# Tuning an antibody against a viral JAB domain

The target is a viral JAB domain-containing protein, possibly just one domain of it, and the binder is an antibody Fv.

Target sequence: MQDFRRDFEAHARQQFPSEACGVIVDGKYWRCRNIADDPTQDFVLDPRDYAVASFYGKIEAVVHSHPQGGIASAVDHCSCVETKTPWHIWSMPDDTWITIEP

Starting antibody: VH: QVQLVQSGAEMKKPGSSVKVSCKASGGTSDRRGVDWVRQAPGQGLEWMGGILPDSDTPKYAEKFQGRLTITADRATNTAYMELSSLRFEDTAIYYCARLAFDFESTDDDYYWGQGTLVTVSS VL: DIVMTQSPLSLPVTPGEPASISCRSNQSLVNSFGVQLLNWYLQRPGQSPQVLIYFDSFRLPGVPDRFSGSGSGTDFTLKISRVEAEDVGVYYCMQMLNRLATFGPGTKVDIK

The two are predicted to dock like this:
Amino acid sequence: MQDFRRDFEAHARQQFPSEACGVIVDGKYWRCRNIADDPTQDFVLDPRDYAVASFYGKIEAVVHSHPQGGIASAVDHCSCVETKTPWHIWSMPDDTWITIEP
Amino acid sequence: QVQLVQSGAEMKKPGSSVKVSCKASGGTSDRRGVDWVRQAPGQGLEWMGGILPDSDTPKYAEKFQGRLTITADRATNTAYMELSSLRFEDTAIYYCARLAFDFESTDDDYYWGQGTLVTVSS
Amino acid sequence: DIVMTQSPLSLPVTPGEPASISCRSNQSLVNSFGVQLLNWYLQRPGQSPQVLIYFDSFRLPGVPDRFSGSGSGTDFTLKISRVEAEDVGVYYCMQMLNRLATFGPGTKVDIK
């Protein structure tokens, strides 16, 4: 949904240079914490934030940012398959969105 | 610093309806959900249902389907529950609460309202 | 339907000694990501409930470290390592699997 992109972009700018992440619930962006050891290089979506979001609605997608740009990584593709949900990725230097499917 | 402040006590007759408000005050995001929990005299806690303010899609415990309506007004940071066709066993304290925790909150945030006593009597 | 039970329903305690409260579900409360969807609440006399532990073992900020939770899908335990007078009240577990919530019947903790 187009609405989630604005909300995510705001979150990603606040988290820069760390990767921001979250999920889409009922078409709305739900912020999650990035609990990676080095959040400027990786993201690990906090499963507790995920559980809270899933209590209120169906998880439709995962969203995260690439502060340094680039395409979806092999890790992104593997994780997307594992979650069985689409992933939306915002490449910040390019200001482009990438969607990958499980 | 987030507080959930509920409307005052209500005296109601069987067959009528009651509407209880729950206003969130403080500086935190209003994207968090609001749940309604009741407690009959001398009894335990009973979850009734909940809503995300932005979602317009409430959820209800099966027991209350058909007579409970939960709504939210994002402009005023206020959630509402309305329970219709009241019975004597609906006499209880009704709480609003944020059962799903937002980890951006501080330890001095309150996640339950003060409760609203609804008494159903002839 | 998920059914929650608690044991004991009444627990007299002596300050300074440990206490333990059990909660059991008729279904596993583990979601697909391995999170145990079981919270613990305390309701002190005359007060609204407050959350102590969420998702089995995570204490909220400000909750004393004498409170700890543990569990294994259907069986959950809240422990108080050294009971204090302020710990008197009714303790409830609550599950939130499948977008619904269910409280246990409560355990009343009193000083004997």

The site combines a helix running from P47 to Y56, strand residues including V25 and K28 through R31, and loop residues such as D26, R33 and D46. Antibody residues carry H: for the heavy chain or L: for the light, numbered sequentially along each chain, while target residues have no prefix. Every structure and outcome here is a model's prediction, and none is a laboratory measurement. Each variant is built on, and compared with, the best design so far: the incumbent.

1. The first variant combines H:G33R, H:D54T and L:L37P. The glycine grazes Y56, the aspartate rests against K28, and the leucine brushes A51. Predicted affinity is far lower, and the model cannot place the antibody reliably. Arginine may crowd Y56, or proline may distort CDR-L1, but the swaps cannot be judged separately.

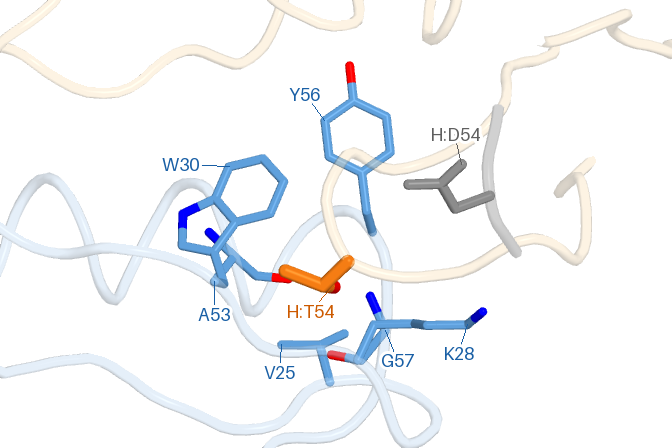
H:D54T laid onto the earlier pose near V25, K28, W30 and Y56, with the old side chain gray, the new one orange and target residues blue. Dashes in these pictures mark polar contacts in a single prediction; the text goes by what most predictions agree on, which may be fewer bonds.

2. L:L100Y replaces a CDR-L3 leucine that only skims F55. Predicted affinity is essentially unchanged, so the incumbent stays. Tyrosine makes equally light contact, suggesting that extra bulk here finds little to engage.

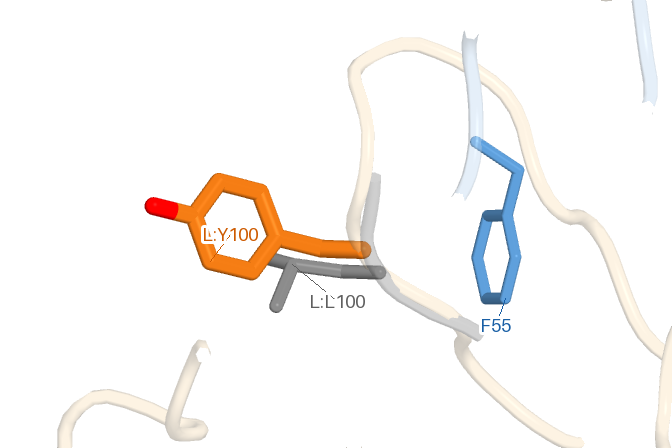
L:L100Y beside target F55.

3. H:G33Y and H:A100F enlarge two small residues, the glycine at the edge of Y56 and an alanine lying against V52 and Y56. The calculation favors the pair, which becomes the incumbent. H:Y33 meets W30 and Y56, H:F100 adds F55 to the alanine's partners, and framework H:W47 also reaches F55. Fuller burial of this greasy patch is the likely benefit, though neither swap can claim it alone.

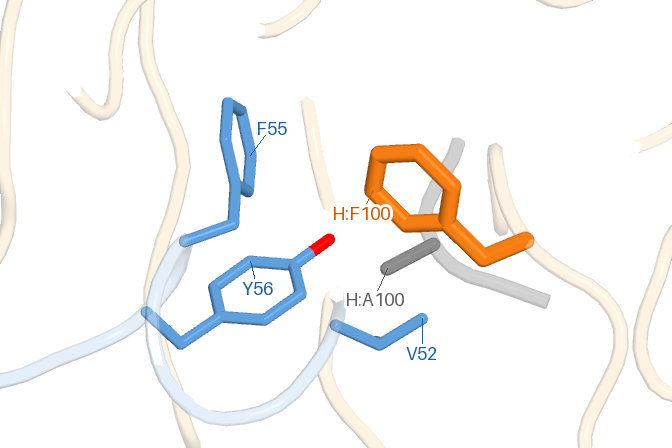
H:A100F with target V52, F55 and Y56.

4. L:F58Y adds a hydroxyl to a CDR-L2 ring in faint contact with R48. The swap is predicted to be harmless but no improvement, and is not kept. Tyrosine sits more firmly against R48 while H:E104 loses touch with R31, perhaps an even trade.

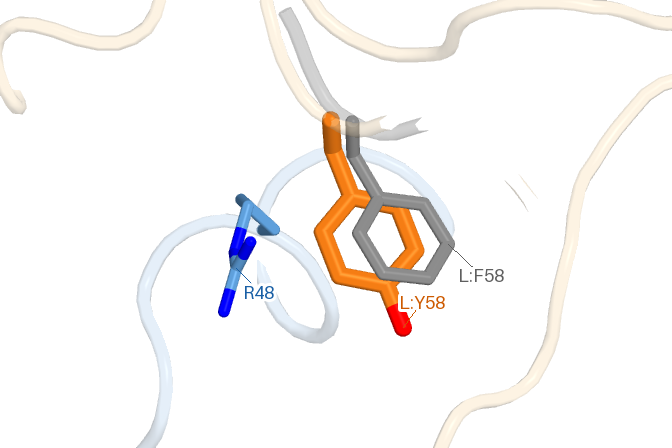
L:F58Y next to target R48.

5. This variant makes H:D54L, H:F103L, H:E104Y and L:R99S. The old heavy residues touch K28 (lightly), R33 and R31, respectively, while L:R99 contacts F55 and G57 and hydrogen-bonds to the S54 backbone. Predicted affinity is lower. H:Y104 spreads across R31, C32 and R33, but serine gives up G57 and H:L52 loses W30. Those losses may matter, as may removing two acids beside basic target residues.

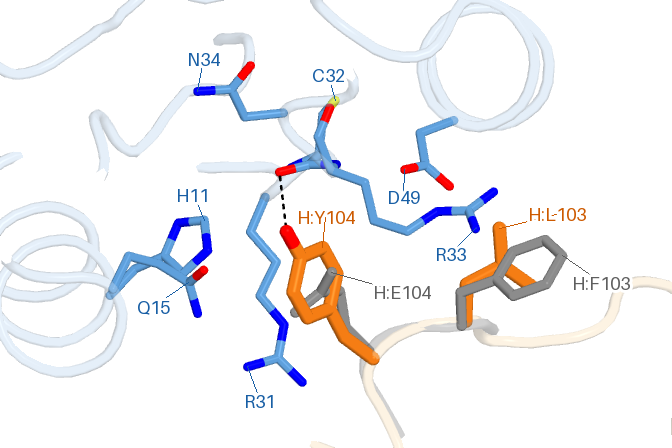
H:E104Y and H:F103L near target R31, C32, R33 and D49.

6. H:R31N changes a CDR-H1 arginine that leans on W30 and hydrogen-bonds to the backbone of target R31. It is predicted to be helpful and is carried forward. Asparagine retains the W30 contact, and the H:F103 backbone gains a hydrogen bond to D49, although H:D102 now lies near that acid too. The two arginines were close in the starting design, so relief of charge repulsion is a plausible explanation.

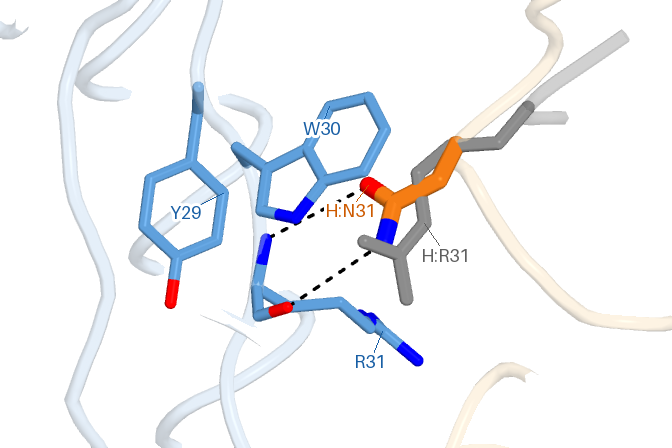
H:R31N alongside target Y29, W30 and R31.

7. Next come H:N31L, H:L52N, H:D56S and L:M96E. The asparagine contacts W30, the leucine covers V25, W30 and Y56, the aspartate skirts D26, and the methionine lies against F55. The calculation strongly disfavors the set and finds no dependable binding arrangement. Putting polar or charged groups at H:52 and L:96, both facing aromatic rings, is a reasonable suspect.

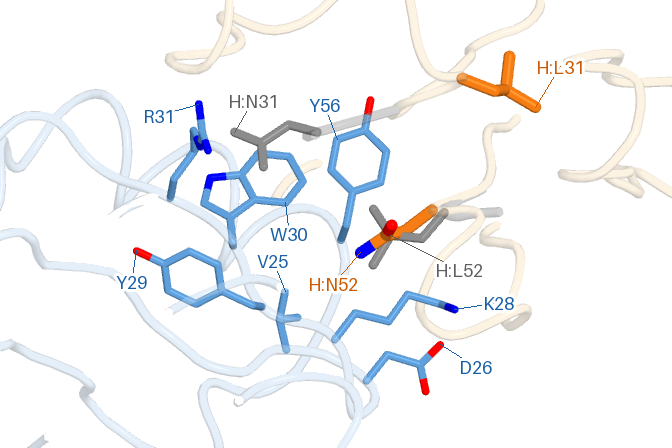
H:L52N and H:N31L laid onto the earlier pose, near target V25, W30, R31 and Y56.

8. H:D35V, H:F100I and L:L100D all border the helix. H:D35 hydrogen-bonds to Y56, H:F100 covers V52, F55 and Y56, and L:L100 grazes F55. Predicted affinity is much lower, with the docking left uncertain. Valine's side chain cannot accept a hydrogen bond from the tyrosine hydroxyl, which may be costly, but the lost ring and added charge could also contribute.

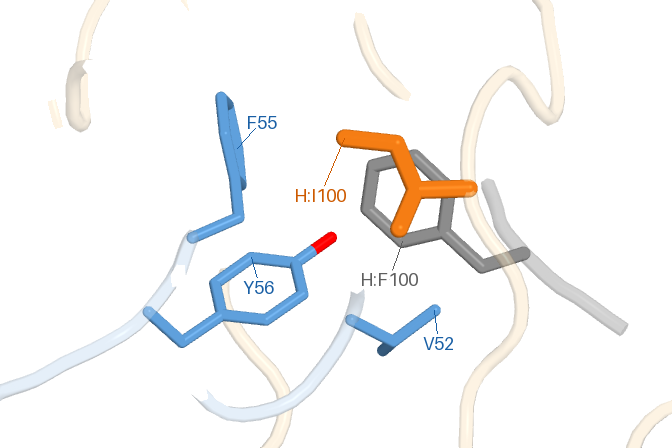
H:F100I with target V52, F55 and Y56.

9. Here the swaps are H:S55I, H:P58T and H:F101I. The serine hydrogen-bonds to D26, the proline has no consistent partner, and the phenylalanine just reaches D49. Predicted affinity is higher, making this the incumbent. The antibody shifts: H:I55 nestles against V25, K28 and W30, with its backbone hydrogen-bonded to K28, while H:I101 meets R33 and H:T58 brushes Y56. A salt bridge from H:D30 to R31 is lost. The new hydrophobic foothold on the strands probably helps, though three swaps and a changed pose blur the credit.

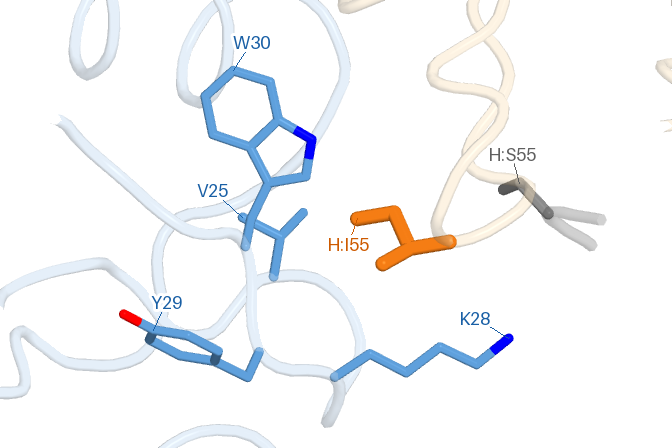
H:S55I with target V25, K28, Y29 and W30, the old binder laid onto the new pose.

10. H:L52Y, H:I55E and H:D108T alter the leucine against W30 and Y56, the isoleucine on the strands, and an aspartate that forms salt bridges with R33 and R48. The combination is predicted to be very harmful, and no trustworthy pose emerges. Possible causes include crowding by tyrosine, a charge on the V25 and W30 patch, and an acid removed from two arginines.

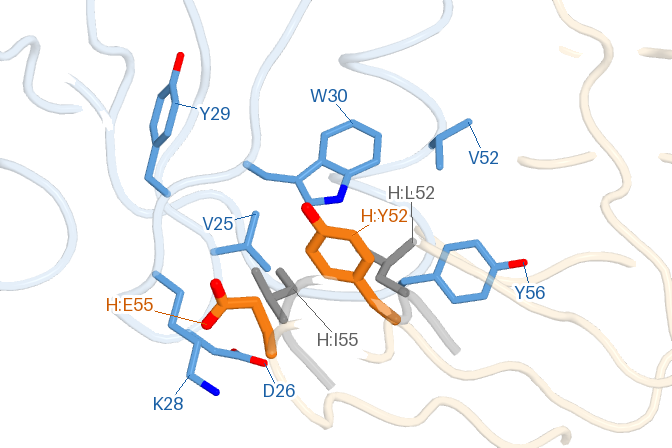
H:I55E and H:L52Y laid onto the earlier pose, near target V25, K28, W30 and Y56.

11. H:V34K replaces a valine marginally touching Y56, and L:F33W enlarges a ring lying against Y50 and T83. Predicted affinity ends up far lower. Tryptophan adds L45 and P47, but lysine finds no stable partner, H:I55 loses W30 and its backbone bond to K28, and H:T57 leaves Y56. Position H:34 normally points into the antibody's core, so a buried charge may be unsettling the neighboring loops.

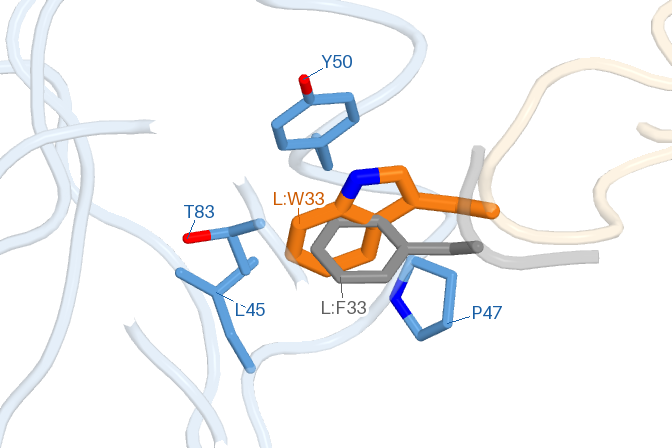
L:F33W among target L45, P47, Y50 and T83.

12. L:F33L shrinks that same CDR-L1 residue against Y50 and T83. The calculation is indifferent, and the incumbent stands. Leucine holds Y50 and drops T83, while L:R99 gains a hydrogen bond to the Y56 backbone. An aromatic ring seems optional here.

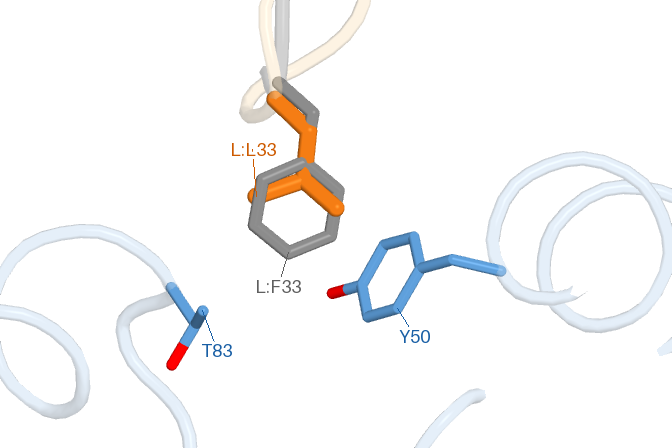
L:F33L with target Y50 and T83.

13. This variant carries H:I51F, H:L52I and H:T106S. H:I51 skims Y56, H:L52 contacts W30 and Y56, and the H:T106 backbone hydrogen-bonds to R48. The set is disfavored by the calculation. Positions H:51 and H:52 keep their partners, and the backbone bond from H:106 moves to R33, so the contacts do not readily explain the decline.

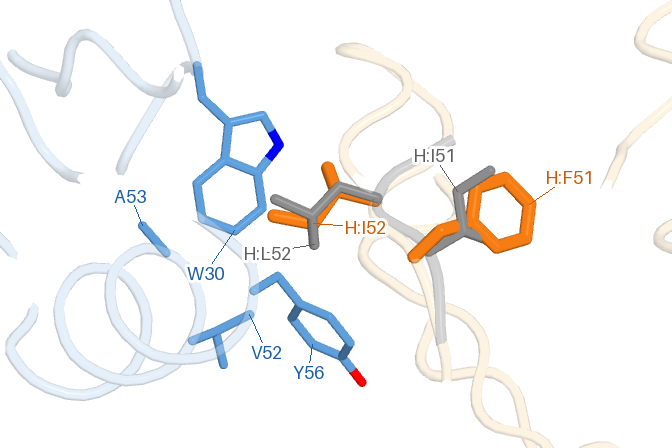
H:L52I and H:I51F near target W30, V52, A53 and Y56.

14. H:T106D puts an acid in place of the CDR-H3 threonine whose backbone bonds to R48. Predicted affinity holds about level, and the swap is set aside. The backbone bond switches to R33 and the aspartate forms no salt bridge, so proximity to arginines is apparently not enough.

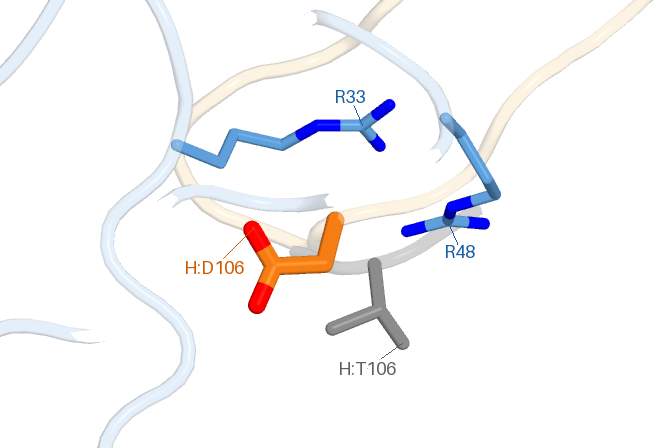
H:T106D near target R33 and R48.

15. H:L52G removes the side chain that lies against W30 and Y56. On its own, this is predicted to be severely harmful. Glycine loses W30 and hardly reaches Y56. The leucine probably fills an important space between the two rings, and glycine may also loosen CDR-H2.

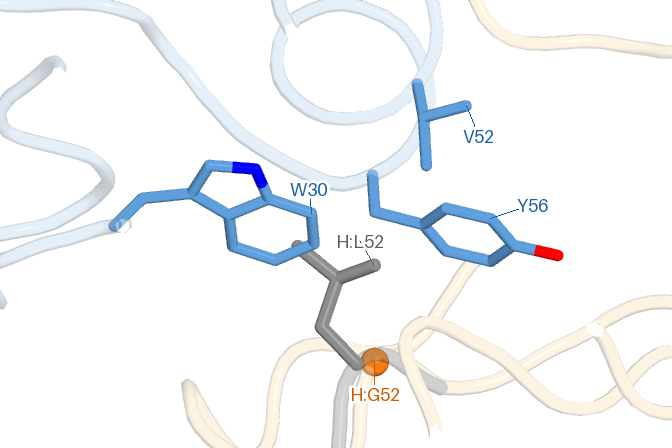
H:L52G with target W30, V52 and Y56.

16. H:Y33V, H:T106D, L:F33M and L:F58Y arrive together. H:Y33 contacts V52 and Y56, H:T106 has its backbone bond to R48, L:F33 meets Y50 and T83, and L:F58 now has no lasting partner. The calculation favors this variant, and it takes over as incumbent. Valine keeps Y56, methionine spans P47 and Y50, and L:Y58 rests on R48. This time H:D106 forms a salt bridge with R48, despite nearby D46, and L:R99 bonds to the F55 and Y56 backbones. Since H:T106D and L:F58Y were each neutral alone, the gain may come from the other two swaps or from their combined fit.

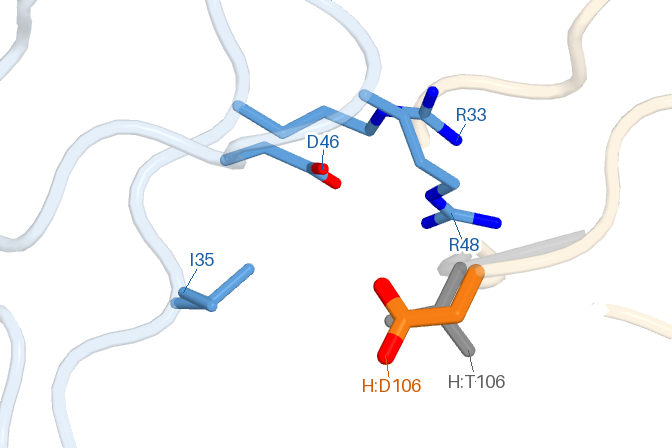
H:T106D near target R33, I35, D46 and R48.

17. The swaps are H:R32W, H:I55F, H:D108G and L:Y58F. H:R32 touches W30, bonds to the R31 backbone and forms a salt bridge with D49. H:I55 sits on the strands, H:D108 pairs with R33 and R48, and L:Y58 contacts R48. Predicted affinity is sharply lower. Both phenylalanines stay engaged, with H:F55 adding Y29, but tryptophan and glycine have no steady partners, and H:D106 also loses R48. Dismantling these charge pairs is the likeliest cause.

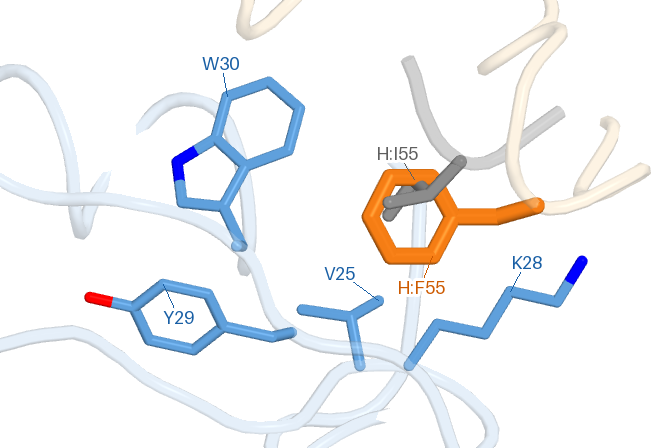
H:I55F against target V25, K28, Y29 and W30.

18. L:M96S and L:R99K change two CDR-L3 residues on F55, of which the arginine also touches G57 and bonds to the F55 and Y56 backbones. The pair is predicted to be harmless, without displacing the incumbent. Serine still contacts F55, whereas lysine only grazes it. H:K59 picks up contact and a backbone bond with F55, which may compensate, even though the H:D106 salt bridge disappears.

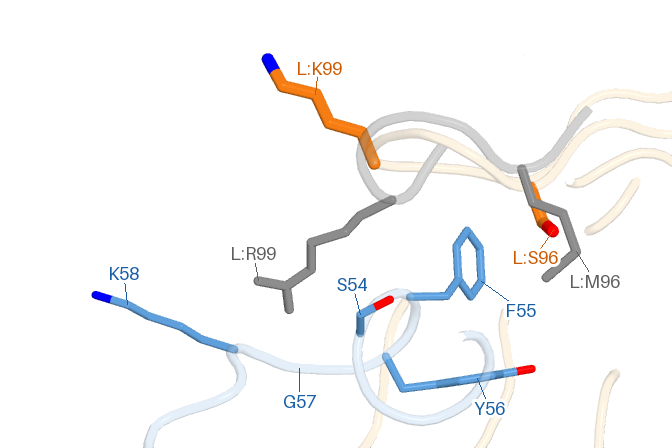
L:R99K and L:M96S near target S54, F55, Y56 and G57.

The best design overall is variant 16, with a confidently modeled interface and far higher predicted affinity than the start. It carries H:R31N, H:G33V, H:S55I, H:P58T, H:A100F, H:F101I, H:T106D, L:F33M and L:F58Y.

Final antibody: VH: QVQLVQSGAEMKKPGSSVKVSCKASGGTSDNRVVDWVRQAPGQGLEWMGGILPDIDTTKYAEKFQGRLTITADRATNTAYMELSSLRFEDTAIYYCARLFIDFESDDDDYYWGQGTLVTVSS VL: DIVMTQSPLSLPVTPGEPASISCRSNQSLVNSMGVQLLNWYLQRPGQSPQVLIYFDSYRLPGVPDRFSGSGSGTDFTLKISRVEAEDVGVYYCMQMLNRLATFGPGTKVDIK

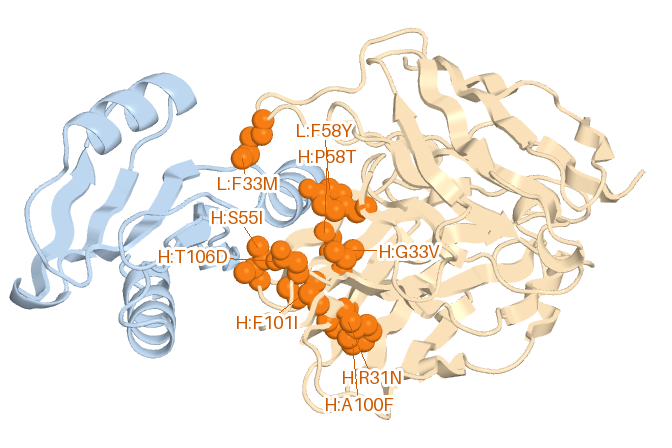
The whole final complex, with the target pale blue, the binder pale orange and side chains that differ from the start as orange spheres.

The predictions favor hydrophobic cover for the target's exposed rings. The clearest case is leucine at H:52 against W30 and Y56. Around it, the preferred design has isoleucine at H:55 on V25, K28 and W30, and valine at H:33 on Y56, whose hydroxyl can bond to aspartate at H:35. The light chain follows the helix, with L:F55 on R48, A51 and V52 and a nonpolar L:33 on Y50. CDR-L3 borders target F55 and tolerates some variation.

They also favor matched charges: neutral asparagine over arginine at H:31 near target R31, arginine at H:32 for D49, and aspartate at H:108 for R33 and R48, although the last two were only changed alongside other swaps. An acid at H:106 appears optional. The calculation argues against emptying H:52 and, less directly, against breaking those two charge pairings or putting charges at H:33, H:34 or H:55.